# Paired substitutions in a nanobody against a leucine-rich repeat protein

An arginine in a loop of the target sits amid acidic and hydroxyl side chains of the starting nanobody. The target is the Leucine Rich repeats (2 copies) protein of Symmachiella macrocystis, possibly just one domain of it. All structures and binding outcomes here are computed, not measured.

Target sequence: MDHDFQRVVSIEGSANHLRPAANHLRWLRNVEYVLLREATDEDLAYIGQFTELKILDLRYCEKITDTGLQHLLSLTKVEDLDLSETAVTFDGVRQLYVLHNLQRLDLGGLELNEAQRDELQQALPGCEVTRY

Starting nanobody: QVQLQESGGGLVQAGGSLRLSCAVSGSSIFILTHDWYRQAPGKQRELVASLTSGGNAIYADSVKGRFTITRDNAKNTVYLQMNSLKPEDTAVYYCHALLFPRGSPRPYNRYWGQGTQVTVSS

This is the structural model for those sequences.
Amino acid sequence: MDHDFQRVVSIEGSANHLRPAANHLRWLRNVEYVLLREATDEDLAYIGQFTELKILDLRYCEKITDTGLQHLLSLTKVEDLDLSETAVTFDGVRQLYVLHNLQRLDLGGLELNEAQRDELQQALPGCEVTRY
Amino acid sequence: QVQLQESGGGLVQAGGSLRLSCAVSGSSIFILTHDWYRQAPGKQRELVASLTSGGNAIYADSVKGRFTITRDNAKNTVYLQMNSLKPEDTAVYYCHALLFPRGSPRPYNRYWGQGTQVTVSS
């Protein structure tokens, strides 16, 4: 969905609703913001094609696991990733250390011990990791 | 400078209703998401409801069917209608927005209100 004064292309809605149109979504070349409800690991394969993506909001996508995160590694420009209330674990989050532009990572609902928090901070020093 | 102003909190009996408001100040802003979070003492802040620029709403399971988020675009204001309130709804409620405060999407920012207390007594 385009925004007149921003020229930002955004996609928002339920993955169940968007899945039938997935082939048409690949033609969008300037997508910078995506919010999906009900997304699964397989849906993230399509999202991984939006290489200009800056903001990815996957809050409450309870079926997203560590396996799905592998599809996000192509999103080298992503700055803001919300994985709160998903099924990812710390091991999955470690895959994201290659995302060098990440400035904010929300892990609400994930419980981390002190060593895991320290590892995150060392690996992503310019990133605000919220709620672990 | 963008600011979020919450109002409408207070004390209410179980089974009662409240309506929270959150106004976003600023000219030439585009709001991508406009949300309510809450935080009870000793707990993590949790999403209650989110309304996207496209009109899509997300609700926490604990509030579905009882809470409704709506928007007045002319006022850049979102409302949370809270019905059938329970003691477990007691929390500080925070308004949150992801938005672009100027004519460029870069820089986008997240903004938080100061919070408004909701207390539901038995």

Numbering is sequential along each chain. The arginine, target R59, forms a salt bridge with binder D35 and hydrogen bonds with binder Y37 and S50. Each variant carries binder substitutions and is compared with the incumbent, the best design so far, which stays in place unless surpassed.

## S104K+R106I

Given S104K+R106I, predicted binding drops. Neither original CDR3 residue touches the target consistently, and the variant has no reliable pose, so contacts leave the loss unexplained.

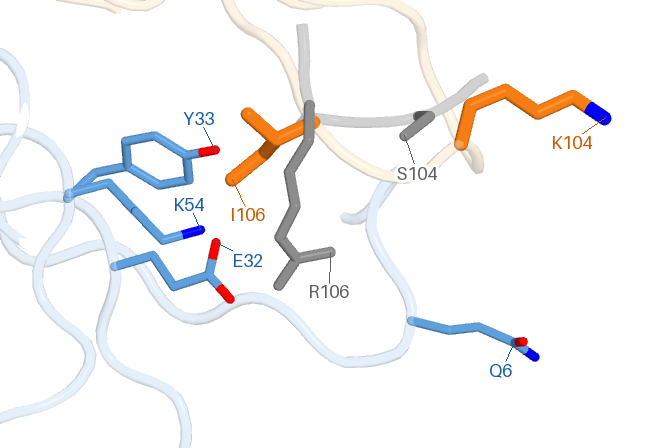
S104K+R106I near target Q6, E32, Y33 and K54, with old side chains gray, new ones orange and target residues blue. Throughout, dashed lines are the polar contacts of just the one model drawn; the description keeps to bonds found in a majority of the models.

## S53F+R106L

S53F+R106L strongly disfavors modelled binding. Binder S53 in CDR2 hydrogen-bonds to target E12, which phenylalanine cannot do. That is a plausible cause, but the variant cannot be placed confidently and R106L may contribute.

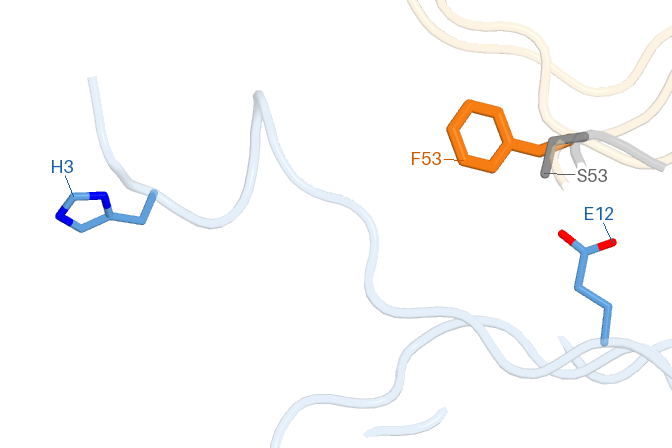
S53F beside target H3 and E12.

## F30I+F100Y

When F30I+F100Y is introduced, the predicted complex is weaker. Binder I30 in CDR1 rests against target F5 as F30 does, and CDR3 position 100 makes no lasting contact either way. The pose moves and binder Y108 loses its hydrogen bond to target E79, but neither substitution is clearly responsible.

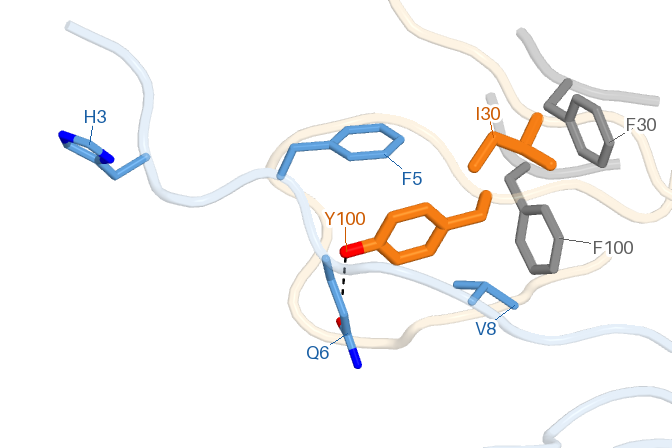
F30I+F100Y near target H3, F5, Q6 and V8.

## L32I+S104G

Given L32I+S104G, the variant is expected to fall short of the incumbent. Binder L32 in CDR1 lies against target Y33, while binder S104 has no stable partner. A beta-branched isoleucine may fit that ring less well, though the variant's pose is too uncertain to tell.

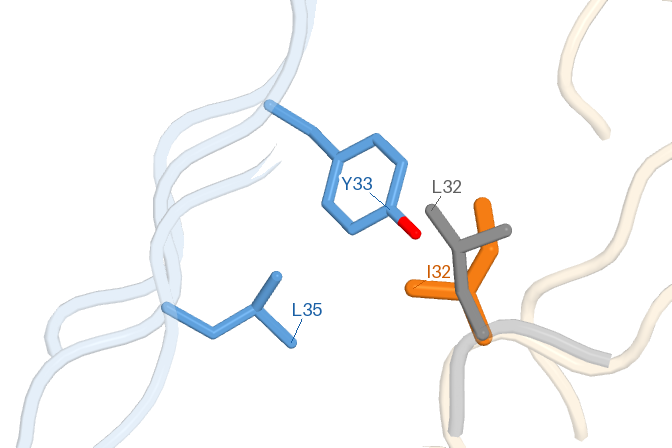
L32I beside target Y33 and L35.

## S104N+Y108E

With S104N+Y108E, the binder is predicted to hold the target far less firmly, and no dependable pose emerges. Binder Y108 in CDR3 covers target K54 and I55 and hydrogen-bonds to E79. Glutamate removes the ring and probably brings negative charge near target E79 and D80.

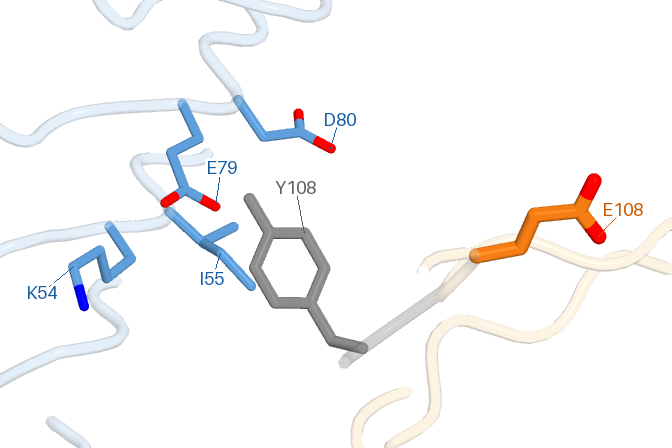
Y108E, laid onto the incumbent's pose, with target K54, I55, E79 and D80.

## F100L+Y108V

Predicted binding falls with F100L+Y108V, and the pose changes. Binder L100 only grazes target V8. Binder V108 keeps target I55 but loses K54 and E79, suggesting that valine is too short for this patch.

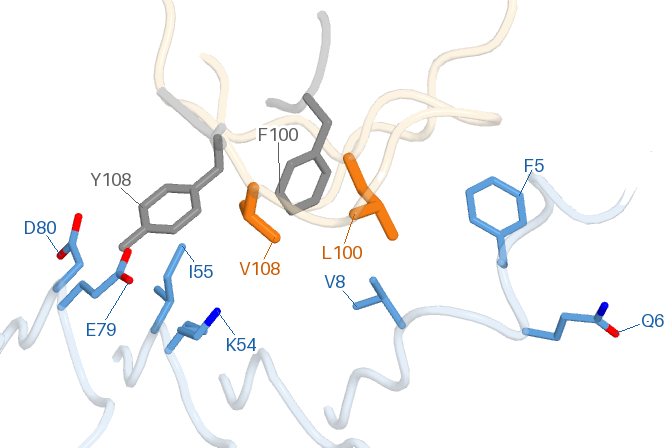
F100L+Y108V with target F5, V8, K54, I55 and E79.

## T52S+R106K

T52S+R106K favors modelled binding and becomes the incumbent. Binder S52 in CDR2 retains the hydrogen bond to target E12 but gives up threonine's packing against E12 and L35. Binder position 106 remains without a regular contact. The hydroxyl appears sufficient at 52, although the contacts do not account for the gain.

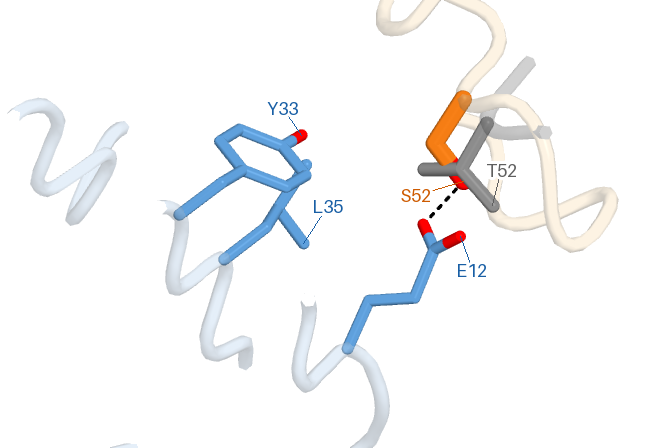
T52S beside target E12, Y33 and L35.

## Y59W+L98Y

When Y59W+L98Y is introduced, the modelled complex is weaker. In CDR2, binder W59 loses tyrosine's light touch on target Y60. In CDR3, binder Y98 keeps leucine's contact with target I55 and adds packing and a hydrogen bond to D80. These added contacts do not yield a better design, for reasons that remain unclear.

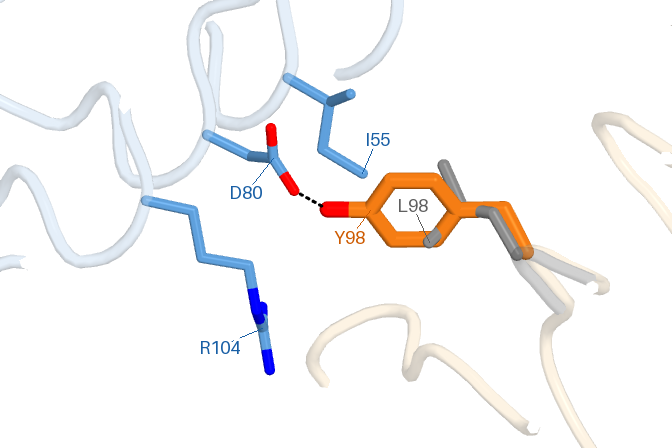
L98Y beside target I55, D80 and R104.

## N56Y+F100Y

Given N56Y+F100Y, the variant is expected to roughly equal the incumbent. Binder Y56 in CDR2 leans on target R37, which asparagine only brushes, and framework R45 gains contact with target Y132. Binder Y100 meets target F5 and V8 just as F100 does in this incumbent. Neither substitution is retained here.

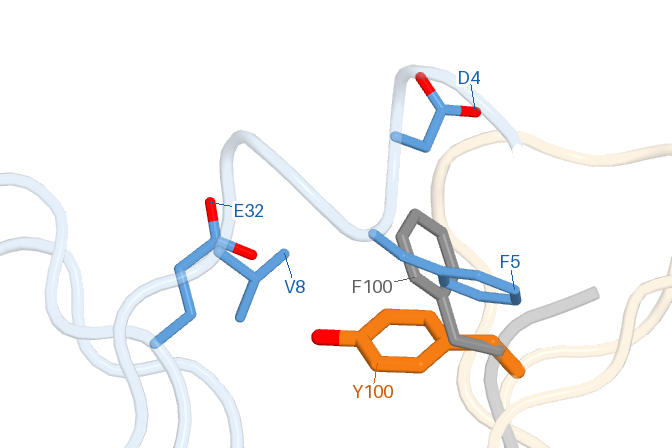
F100Y near target D4, F5, V8 and E32.

## L32D+R102H

With L32D+R102H, the binder's predicted hold is far weaker, and its placement is uncertain. Aspartate replaces the leucine against target Y33, likely putting a charge on a nonpolar surface. Histidine replaces a CDR3 arginine that touches target D2, which may also matter.

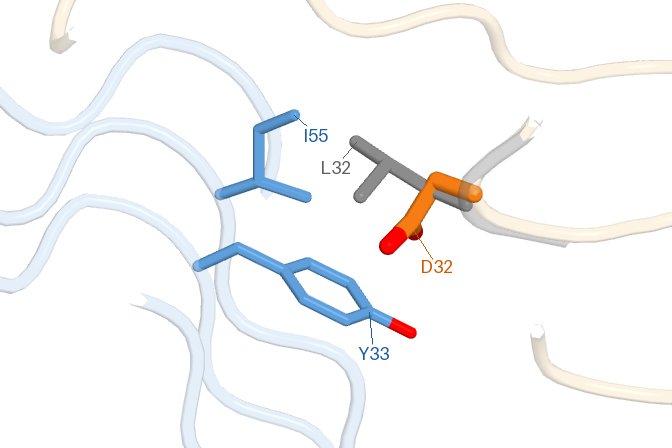
L32D, laid onto the incumbent's pose, with target Y33 and I55.

## F100Y+R102G

Predicted binding rises with F100Y+R102G, and both substitutions are carried forward. Binder Y100 merely skims target V8, where F100 packs against F5 and V8, and binder G102 loses target D2. Meanwhile binder L98 gains contact with target Y33. Glycine may let CDR3 settle differently, and the contact with D2 appears dispensable.

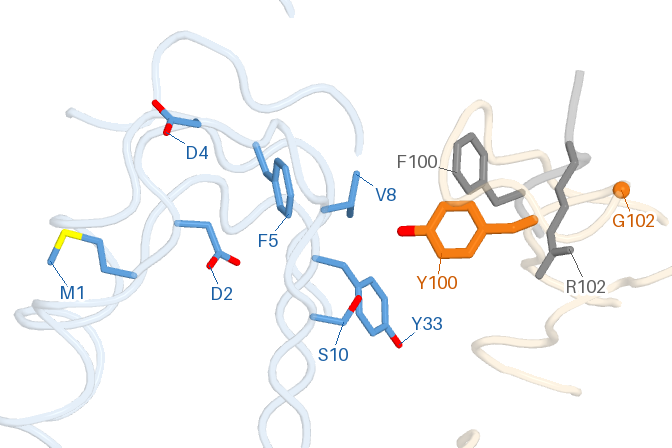
F100Y+R102G near target D2, F5, V8 and Y33.

## L32Y+N56Y

L32Y+N56Y favors modelled binding and becomes the incumbent. Binder Y32 keeps target Y33 and extends to V8, hydrogen-bonding to its backbone. Binder Y56 spreads across target E12, G13, S14 and R37, far beyond asparagine's light contact. Binder F30 and Y100 also reach target R7, and Y100 reaches Q6. Broader coverage by the two new rings plausibly explains the gain.

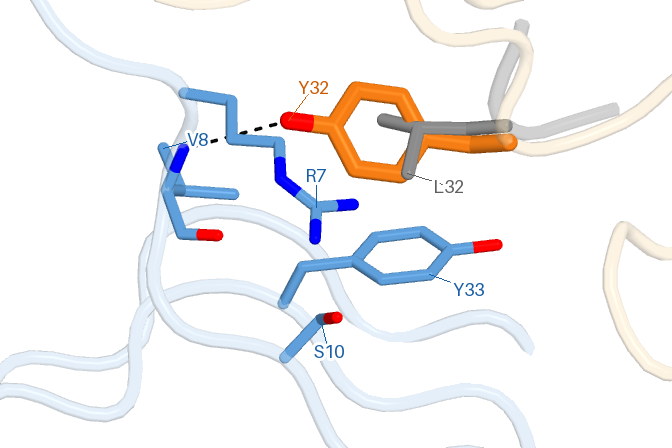
L32Y beside target R7, V8, S10 and Y33.

## I29F+P105Y

When I29F+P105Y is introduced, the predicted complex is about as tight as before, so the incumbent stands. Binder F29 in CDR1 gains a glancing contact with target F5. In CDR3, Y105 trades proline's packing on target F5 for a faint touch on Q6, and binder F30 loses target R7. Neither new ring finds much surface.

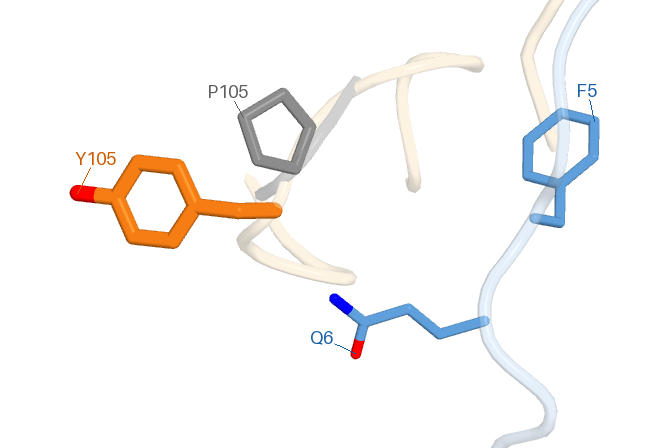
P105Y near target F5 and Q6.

## I58L+Y108F

Given I58L+Y108F, the variant is expected to surpass the incumbent, and replaces it. Binder L58 in CDR2 keeps target R59 and Y60 but leaves R37. Binder F108 gives up the hydrogen bond to target E79 and packs against V8, E32, Y33 and K54 as well as I55. Binder Y100 gains target V8, while contacts with R7 lapse. Without its hydroxyl, the ring at 108 seems free to nestle more fully into this patch.

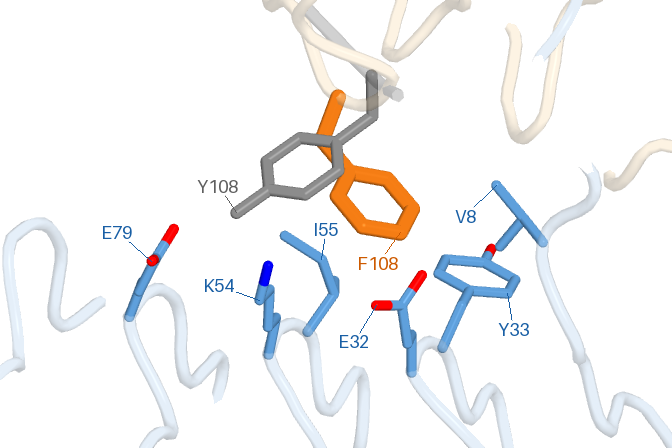
Y108F with target V8, E32, Y33, K54, I55 and E79.

## S52Y+S53T

With S52Y+S53T, the binder is predicted to grip the target far less firmly. Both serines lose their hydrogen bonds to target E12: binder Y52 lies against target L35, R37 and R59 instead, and T53 scarcely reaches E12. The pose shifts, binder Y37 loses its hydrogen bond to target R59, and binder R110 approaches that like charge. Bulk at 52 probably pushes CDR2 out of place.

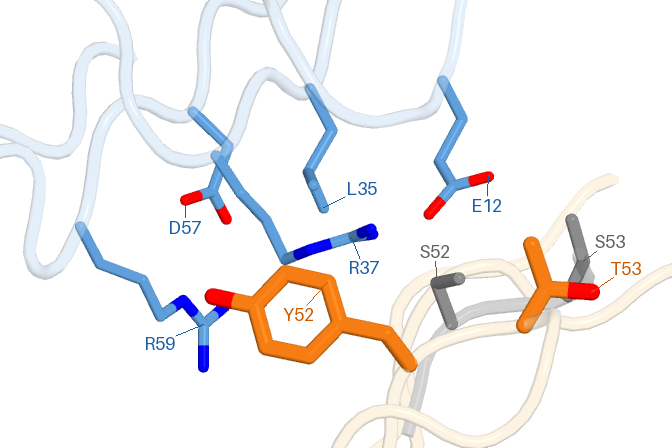
S52Y+S53T with target E12, L35, R37, D57 and R59.

## T33V+F108Y

Predicted binding drops with T33V+F108Y. In CDR1, V33 loses threonine's faint contacts with target L35 and D57. Binder Y108 hydrogen-bonds to target E32 but leaves V8 and Y33, and binder Y100 and P107 also lose V8. This fits a preference for phenylalanine at 108, although T33V may share in the loss.

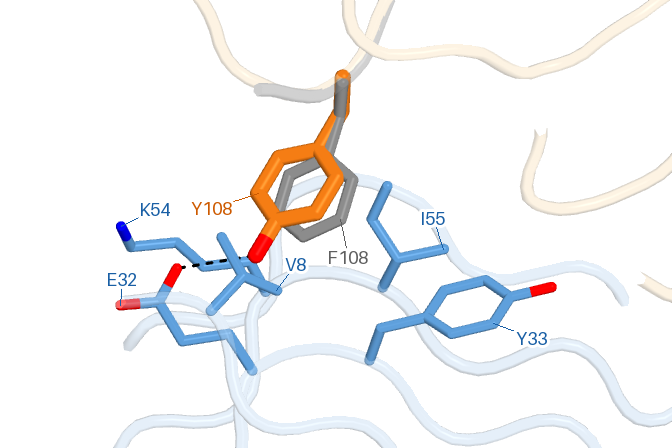
F108Y with target V8, E32, Y33, K54 and I55.

## I29F+L58I

I29F+L58I has a roughly neutral influence on modelled binding and is not adopted. Binder position 29 grazes target F5 either way, and I58 meets target R59 and Y60 as leucine does. Binder S28 and Y56 gain target F5 and S14, respectively, while binder Y37 loses its hydrogen bond to R59. Tolerance of the reversal at 58 suggests that Y108F supplies most of the earlier gain.

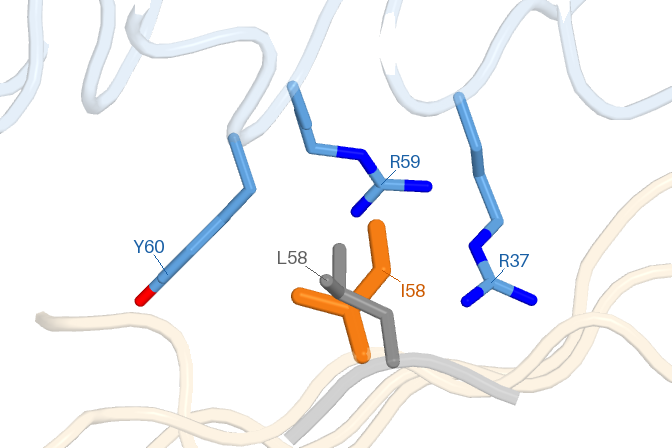
L58I beside target R37, R59 and Y60.

## The resulting design

The best design carries L32Y+T52S+N56Y+I58L+F100Y+R102G+R106K+Y108F. Its interface is modelled with confidence, and its predicted binding is far better than that of the starting nanobody.

Final sequence: QVQLQESGGGLVQAGGSLRLSCAVSGSSIFIYTHDWYRQAPGKQRELVASLSSGGYALYADSVKGRFTITRDNAKNTVYLQMNSLKPEDTAVYYCHALLYPGGSPKPFNRYWGQGTQVTVSS

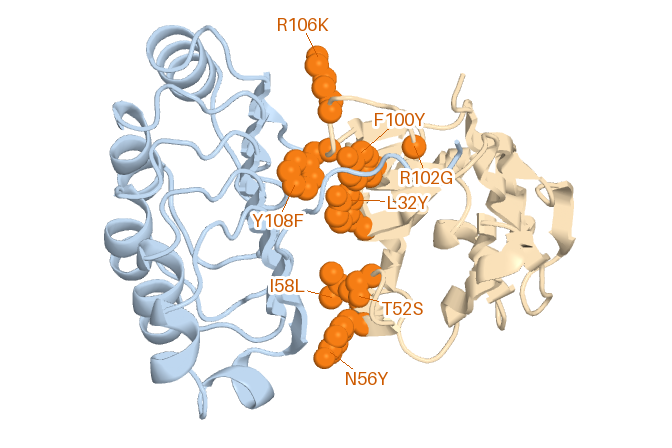
The whole final complex, with the target pale blue, the binder pale orange and side chains that differ from the start as orange spheres.

## What the predictions favor against this target

The predictions favor small hydroxyl side chains facing target E12. Binder S52, S53 and the G54 backbone hydrogen-bond to it, and Y56 covers target E12 and G13. Target R59 pairs with binder D35, Y37 and S50, and target D80 with binder R110, though these binder positions are untested by substitution. Leucine or isoleucine suits binder position 58, against target R59 and Y60.

Across target F5, V8, Y33 and I55, the predictions favor aromatic and nonpolar cover from binder F30, Y32, L98, Y100, P107 and F108. Y100 also hydrogen-bonds to the backbone of target Q6, whereas Y32's backbone hydrogen bond does not persist in the final model. Phenylalanine appears the best tested fit at 108.

The predictions argue against bulky rings at binder positions 52 and 53, acidic residues at 32 and 108, and a short side chain at 108. An extra hydrogen bond alone, as with tyrosine at 98 or 108, does not ensure a gain. Because every substitution is tested in a pair, these single-position preferences remain inferences.